Two helices against a Mor transcription activator domain

The surface in question is a shallow, mixed patch: the end of a helix, a glycine- and proline-containing loop, and a short strand, with a second helix alongside. It offers exposed tyrosines, two histidines, a leucine and some uncovered backbone. The protein is a Mor transcription activator domain-containing protein from Gallionellaceae, and the binder is an 84-residue minibinder that covers the patch with its second and third helices.

Everything here is computed: the structures are models, and each result is a predicted change in binding, not one measured at the bench. Each design is compared with the reference, meaning the best design so far.

Target sequence: MNLTDDDLHLLPTSMQWLAKTIGLPAVLAMVKTHGGLAPVYVPVKVTPDHYLNRLIGIQAFTDLVAEYGGDTIEIAKCERAVKDLLYRQIRKEILDTTQEVLASRYGYTVRHIRNIVGDVVDDRQAGLF
Starting binder sequence: SLSVKIIEKLLKMLEKVLAEAKRKGESDEVIFNIKQMMKTLEQYKNGKISLEIAHRNAESLKEQIDFPEALKVFKLAEKFFKQQ

Structure prediction before any mutation:
């Protein structure tokens, strides 16, 4: 599911563009490490040994370099807002897939996914009977 | 004060590391991160940022830096902030 401007309105404008570029899981990782701290220099090339590969994964790092390579970016202190949006995205996605698929997709435990989506799953199971 | 003298020594070491990075043709990222550590030390010395922010910046920069000569000084700077 692609992010929309309506979904992202809780974020500062620069963070909205970052989320569209690298996705909410990667933005959350960036905010946890860099939120409200010194600007981040984005390298001009993707290299496997760069800390950003470890922090946000190779696909998000590649997308970051393509959009921001050679620039510096400021990461806002907005962890709660990013997490709320990520959980909203997950709650939408459970309607079309399983907790196990989402756990793998987002790198969470199945228990954590259940905590995010438990009321949605309960309603769906009730509807089956 | 002793803290100001230590900061000034760290800044002097970073100036030498910056010059060495430039001579060795280190990346713009390495150059940027050395300058960010210098800025963090100056801002702390001048009361522009809190100890907490200075320490977190130093820790983050230490984890990012990909130049061994700079890493040695970044470790000293982080230790200095941790001991304040």
């Amino acid at each position: 599911m692609n992010l929309t401007d309506d979904d992202l309105h809780l974020l500062p404008t620069s963070m909205q563009w970052l989320a569209k570029t690298i996705g909410l899981p990667a933005v959350l990782a960036m905010v946890k490490t860099h939120g409200g701290l010194a600007p981040v220099y984005v390298p001009v090339k993707v290299t496997p040994d760069h800390y950003l590969n470890r922090l946000i994964g190779i696909q998000a790092f590649t997308d970051l370099v393509a959009e921001y390579g050679g620039d510096t970016i400021e990461i806002a202190k907005c962890e709660r807002a990013v997490k709320d949006l990520l959980y909203r995205q997950i709650r939408k996605e459970i309607l079309d897939t399983t907790q196990e698929v989402l756990a793998s997709r987002y790198g969470y435990t199945v228990r954590h996914i259940r905590n995010i989506v438990g009321d949605v799953v309960d309603d769906r199971q009730a509807g089956l009977f | 004060s002793l803290s100001v003298k230590i900061i000034e020594k760290l800044l002097k070491m970073l100036e030498k590391v910056l010059a060495e990075a430039k001579r060795k043709g280190e990346s713009d990222e390495v150059i940027f991160n050395i300058k960010q550590m210098m800025k963090t030390l100056e801002q702390y010395k001048n009361g522009k940022i809190s100890l907490e922010i200075a320490h977190r910046n130093a820790e983050s920069l230490k984890e990012q830096i990909d130049f061994p000569e700079a890493l040695k000084v970044f470790k000293l700077a982080e230790k200095f902030f941790k001991q304040q």

In the starting model, the binder's helix 2 lies over the strand. Its Asp28 and Glu29 rest on the target's Tyr41, Glu29 also hydrogen-bonds to His50, and Phe32 sits among Pro39, Tyr41 and Thr72. From helix 3, Arg56 lies against Leu37, Asn57 hydrogen-bonds to the backbone of Ala38, and Gln64 covers Tyr51.

When introduced into this binder together, glutamate 29 to asparagine and phenylalanine 32 to tryptophan are predicted to impair binding severely. The reference has a charged partner for His50 and a ring over Tyr41 at these positions; the model places neither replacement reliably. Tryptophan is aromatic but bulkier than phenylalanine, so it may not fit the same space, though the pair can't be separated. The reference stays.

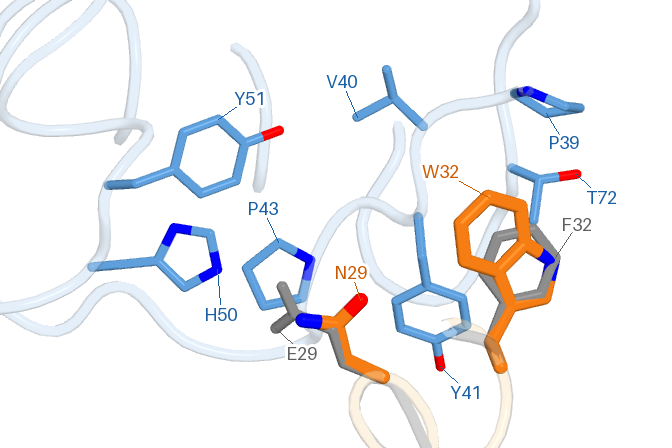
Glutamate 29 to asparagine and phenylalanine 32 to tryptophan, laid onto the earlier design's pose, near Tyr41, His50 and Thr72; old side chains are gray, new ones orange and target residues blue. Each close-up shows one of several predicted models, with close polar atoms joined by dashes; the description keeps to bonds found in a majority of the models.

Of the two, the reference and the variant with asparagine 33 to leucine and glutamine 64 to alanine, the better predicted binder is the reference, by a plain margin. Asn33 has no steady target contact to lose, while Gln64 covers Tyr51. The variant's interface is not modelled reliably, so the contacts don't say which swap is responsible. Neither is kept.

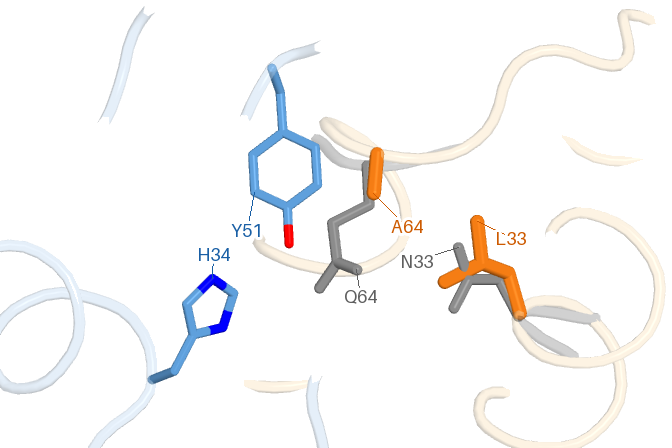
Glutamine 64 to alanine and asparagine 33 to leucine, with the target's His34 and Tyr51.

The thing to know about aspartate 28 to glutamate plus glutamate 63 to methionine is that the pair is predicted to strengthen the interaction with the target, plainly. Glu28 keeps the contact with Tyr41 and adds a hydrogen bond to it. Position 63, idle before, now reaches Thr33 and Tyr51, and the binder's Ser60 gains a hydrogen bond to His34. A likely reason is that methionine offers a greasy surface where a charge had no partner, but the two swaps arrive together. Both carry forward into the new reference.

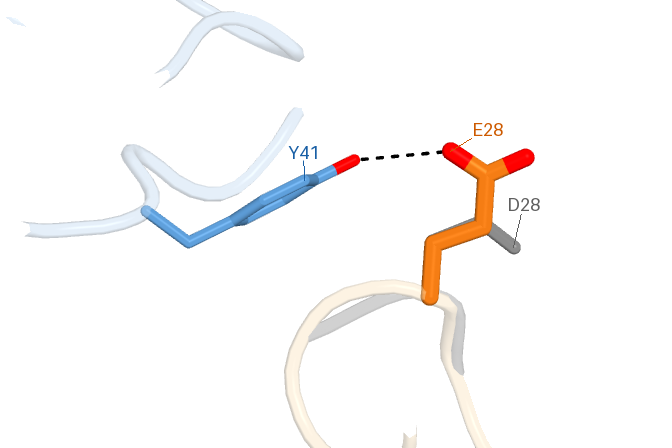
Aspartate 28 to glutamate, beside the target's Tyr41.

Modeling suggests that, upon phenylalanine 32 to leucine and arginine 56 to proline, the binder loses a great deal of affinity for the target. Phe32 had covered Pro39, Tyr41 and Thr72, and Arg56 had covered Leu37; neither new contact can be trusted. Proline is a poor fit inside a helix, which may be part of the problem, and leucine gives up the ring. The reference is unchanged.

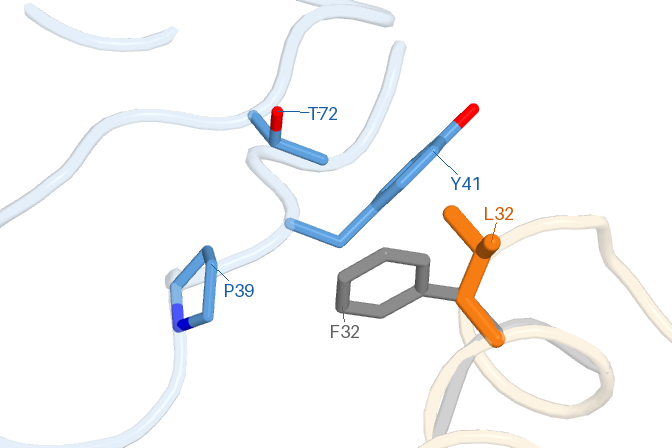
Phenylalanine 32 to leucine, laid onto the earlier design's pose, with the target's Pro39, Tyr41 and Thr72.

For the variant with glutamate 29 to tyrosine and phenylalanine 32 to methionine, we'd expect binding to be far weaker than the reference's. Glu29 supplied a hydrogen bond to His50 as well as contact with Tyr41, and Phe32 supplied the central ring. Tyrosine has no negative charge to set near the histidine, and methionine is greasy but not aromatic. Either loss could matter. Both swaps are dropped.

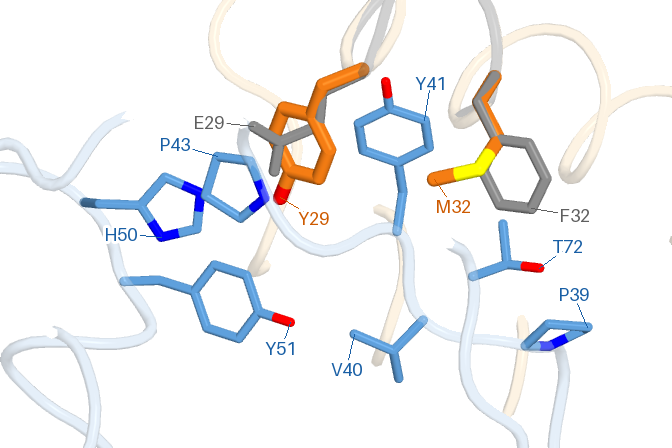
Glutamate 29 to tyrosine and phenylalanine 32 to methionine, laid onto the earlier design's pose, near the target's Tyr41, His50 and Thr72.

When introduced into this binder, phenylalanine 32 to leucine with glutamine 36 to tyrosine is predicted to impair binding, again by a large amount. Gln36 sits at the edge, only grazing Ala38 and Pro39, so it had little to give up, though a much larger tyrosine could crowd that edge. Leucine at 32 once more replaces a flat ring with a smaller, branched chain. The reference holds.

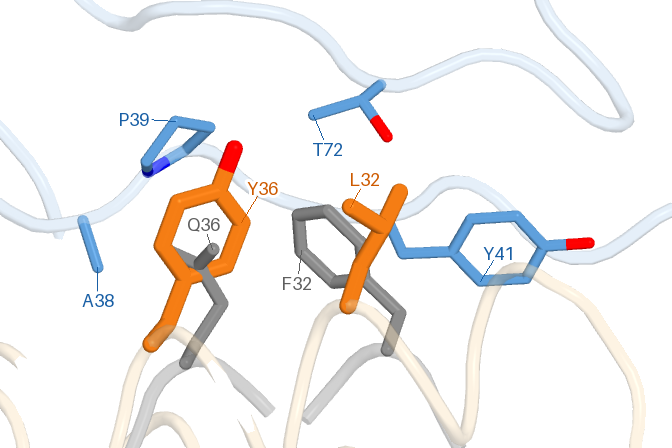
Phenylalanine 32 to leucine and glutamine 36 to tyrosine, with the target's Ala38, Pro39, Tyr41 and Thr72.

Of the two, the reference and the variant with asparagine 57 to serine and glutamine 64 to asparagine, the better predicted binder is the reference, by far. In the reference, Asn57 touches Leu37 and hydrogen-bonds to the backbone of Ala38, while Gln64 covers His34 and Tyr51. Both replacements are polar but shorter, so lost reach is a reasonable suspicion. The swaps are not carried forward.

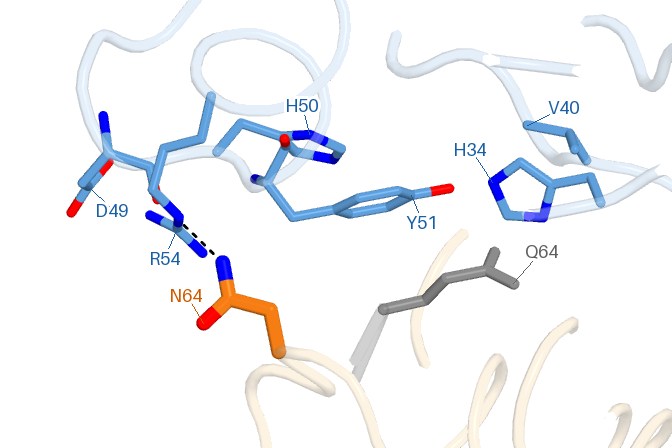
Glutamine 64 to asparagine, near the target's His34, His50 and Tyr51.

The thing to know about arginine 56 to leucine is that it is predicted to weaken the interaction with the target, plainly though not drastically. This is a single swap, so the result belongs to it. Leu56 still lies against the target's Leu37, just as the arginine did. Greasy contact alone therefore seems not to replace what the long, positively charged side chain provides. Arginine stays.

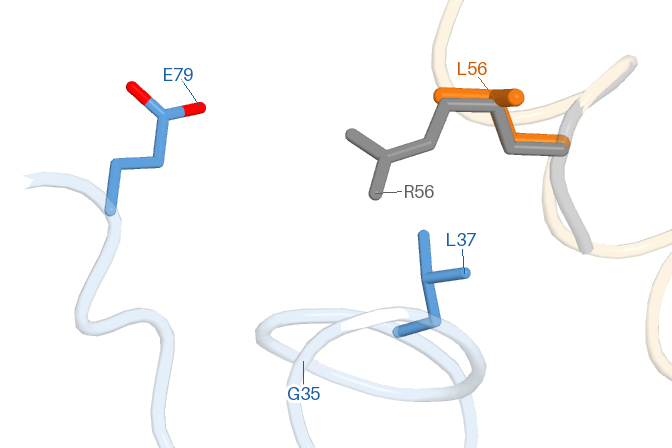
Arginine 56 to leucine, with the target's Gly35, Leu37 and Glu79.

Modeling suggests that, upon asparagine 57 to glutamine, the binder gains affinity for the target, by a plain step. The listed contacts are the same before and after: the side chain lies on Leu37 and hydrogen-bonds to the backbone of Ala38. They don't explain the gain. Glutamine carries the same amide on a slightly longer chain, and that extra reach may suit the loop better. Gln57 joins the reference.

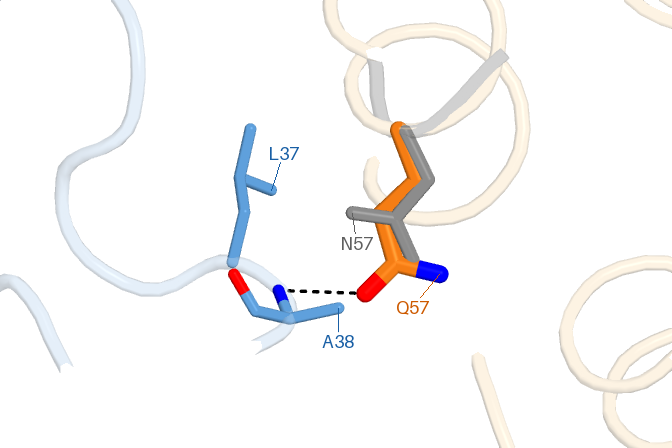
Asparagine 57 to glutamine, with the target's Leu37 and Ala38.

For the variant with glutamate 28 to valine and glutamine 57 to tyrosine, we'd expect binding to be far weaker than the reference's. Glu28 now makes only slight contact with Tyr41, so the larger stake appears to be at 57, where tyrosine swaps a flexible amide for a bulky ring. That is an inference, since the pair is not split and the new contacts are not modelled with confidence. The reference remains.

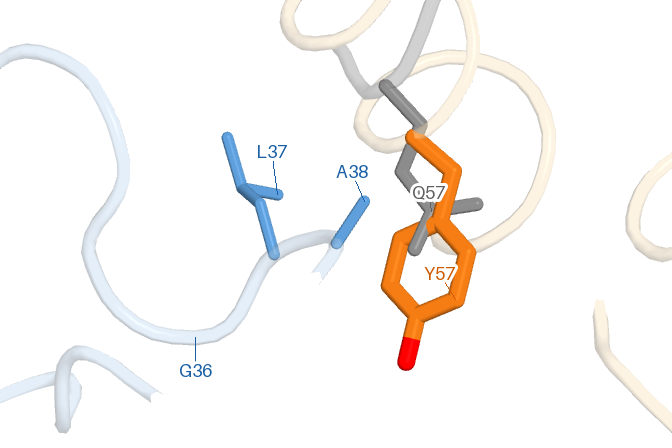
Glutamine 57 to tyrosine, with the target's Gly36, Leu37 and Ala38.

When introduced into this binder, arginine 56 to glutamine together with glutamine 64 to asparagine is predicted to impair binding heavily. Arg56 hydrogen-bonds to the backbone of Gly35 and lies on Leu37; Gln64 covers His34 and Tyr51. Glutamine is polar but shorter and uncharged, so it may not do the arginine's work. How much asparagine 64 adds to the loss is unknown. Neither swap is kept.

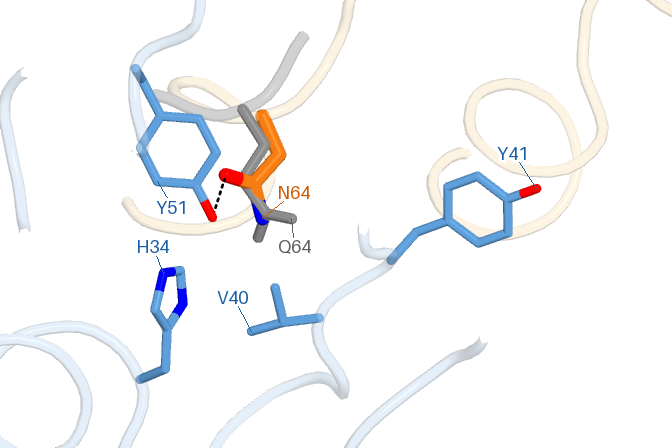
Glutamine 64 to asparagine, with the target's His34, Tyr41 and Tyr51.

Of the two, the reference and the variant with phenylalanine 32 to histidine and serine 60 to valine, the better predicted binder is the reference, plainly. His32 still meets Tyr41 but loses Thr72. Val60 gives up serine's hydrogen bond to His34, and Arg56 loses its bond to the Gly35 backbone. Gln64 does gain a hydrogen bond to Tyr51, without rescuing the design. Histidine's ring is smaller and more polar, which may suit this spot less. The reference stands.

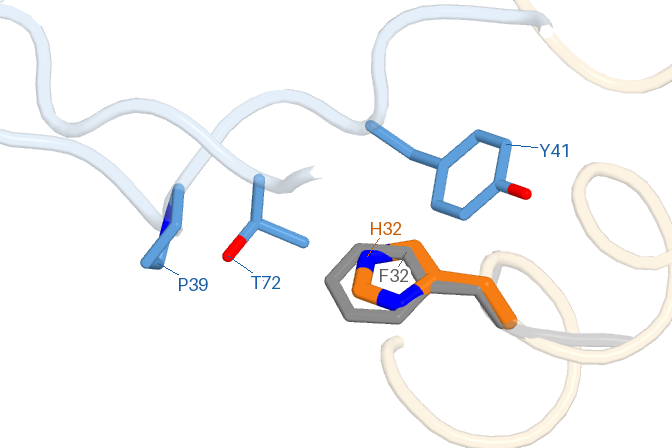
Phenylalanine 32 to histidine, with the target's Pro39, Tyr41 and Thr72.

The thing to know about phenylalanine 32 to tyrosine plus glutamine 64 to alanine is that the pair is predicted to strengthen the interaction with the target, plainly. Tyr32 keeps the contacts with Tyr41 and Thr72 and adds a hydrogen bond to the backbone of Pro39. Ala64 still touches Tyr51 but leaves His34, and Ser60 loses its hydrogen bond there. The likeliest benefit is tyrosine's hydroxyl, which adds polarity without giving up the ring, though alanine's share is unresolved. Both swaps enter the reference.

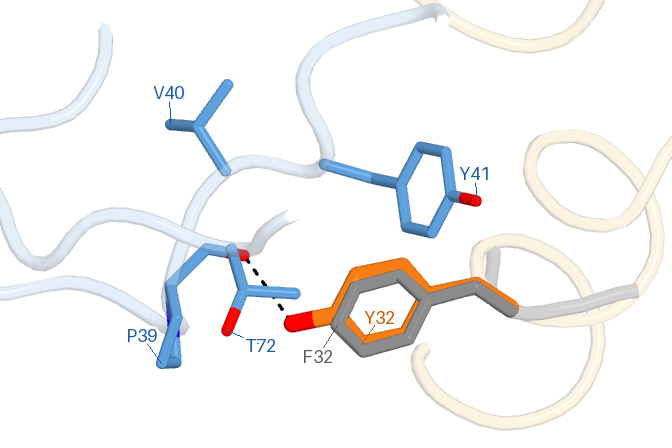
Phenylalanine 32 to tyrosine, with the target's Pro39, Val40, Tyr41 and Thr72.

Modeling suggests that, upon tyrosine 32 to valine, the binder loses much of its affinity for the target. Val32 still touches Tyr41, but the hydrogen bond to the Pro39 backbone and the contact with Thr72 are gone. Arg56 also loses its bond to the Gly35 backbone. With nothing else changed, the loss belongs to this swap, and a small side chain with neither ring nor hydroxyl is a sensible explanation. Tyrosine stays.

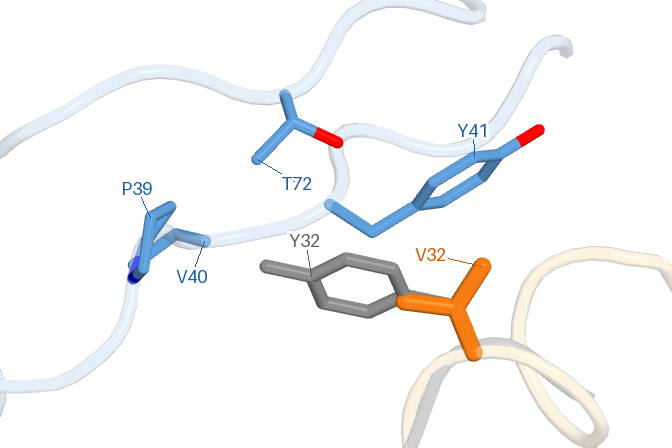
Tyrosine 32 to valine, with the target's Pro39, Val40, Tyr41 and Thr72.

For the variant with glutamate 59 to glutamine and serine 60 to valine, we'd expect binding to be about on par with the reference's. Residue 59 has no steady target contact in either form. Val60 settles on Leu37, where serine made only light contact, but Met63 lets go of Thr33. That small trade may roughly cancel. The reference keeps its glutamate and serine.

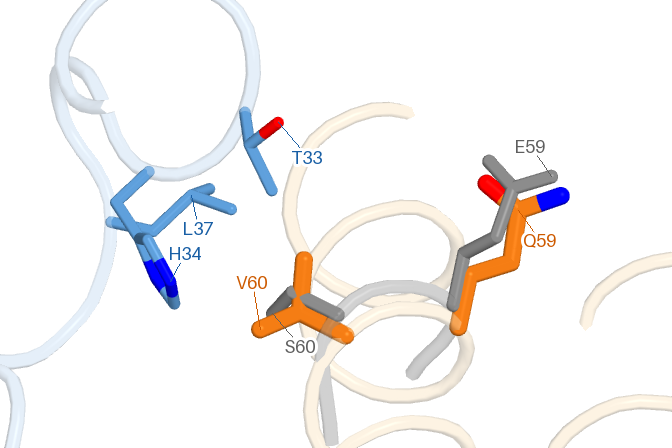
Serine 60 to valine and glutamate 59 to glutamine, with the target's Thr33, His34 and Leu37.

When introduced into this binder, glutamate 28 to lysine with arginine 56 to tyrosine is predicted to impair binding severely. Glu28 rests on Tyr41, while Arg56 holds the Gly35 backbone and covers Leu37. The pair reverses one charge and removes another, and either change could hurt; the model gives no dependable view of the new contacts. Both are dropped.

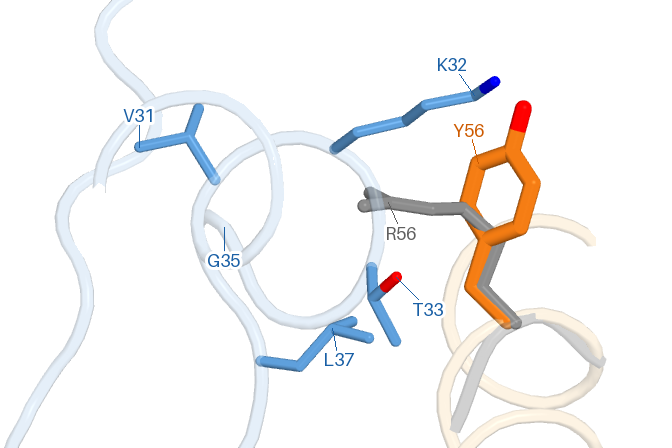
Arginine 56 to tyrosine, laid onto the earlier design's pose, with the target's Lys32, Gly35 and Leu37.

Of the two, the reference and the glutamate 28 to aspartate variant, the better predicted binder is neither; they come out about the same. The shorter acid still rests on Tyr41, and both side chains carry the same negative charge, which fits the even result. Glutamate is retained.

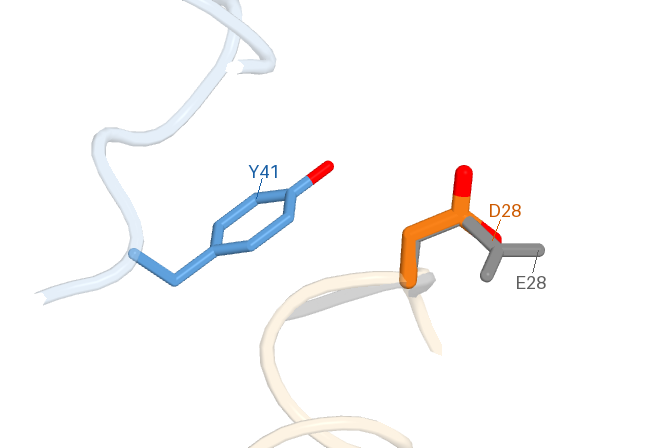
Glutamate 28 to aspartate, beside the target's Tyr41.

The final design is therefore the reference that gained Tyr32 and Ala64, which also carries Glu28, Gln57 and Met63. It is predicted to bind far better than the starting design, and its modelled interface is confident.

Final binder sequence: SLSVKIIEKLLKMLEKVLAEAKRKGESEEVIYNIKQMMKTLEQYKNGKISLEIAHRQAESLKMAIDFPEALKVFKLAEKFFKQQ

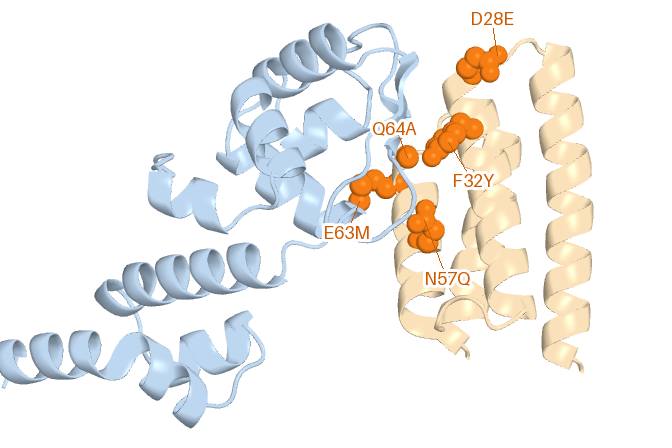
The whole final complex, with the target in pale blue, the binder in pale orange and the side chains that differ from the start as orange spheres.

What does this target want from a binder? The predictions favor a tyrosine at position 32, with its ring against the target's Tyr41 and Thr72 and its hydroxyl available to the Pro39 backbone. Valine fails there on its own, and leucine, methionine, histidine and tryptophan all appear in losing pairs. Position 56 favors arginine, long and positively charged, lying over Leu37 and reaching the Gly35 backbone. Leucine alone is worse, and proline, glutamine and tyrosine fare badly in company. Position 57 favors a glutamine facing Ala38; asparagine is weaker, while serine and tyrosine appear only in losing pairs.

Around that core the evidence is softer. Either acid serves at 28 in the final setting, but valine and lysine there come only with harmful partners. Glu29, which meets His50 and Tyr41, is best left alone, since both replacements were tried only alongside changes at 32. Methionine at 63 looks useful against Thr33 and Tyr51, though it was never tested by itself. At 64, alanine depends on its company, losing beside Leu33 and gaining beside Tyr32, and asparagine appears only in losing pairs. Position 60 seems tolerant. Above all, the predictions advise against trading the ring at 32 or the charge at 56 for a merely greasy side chain.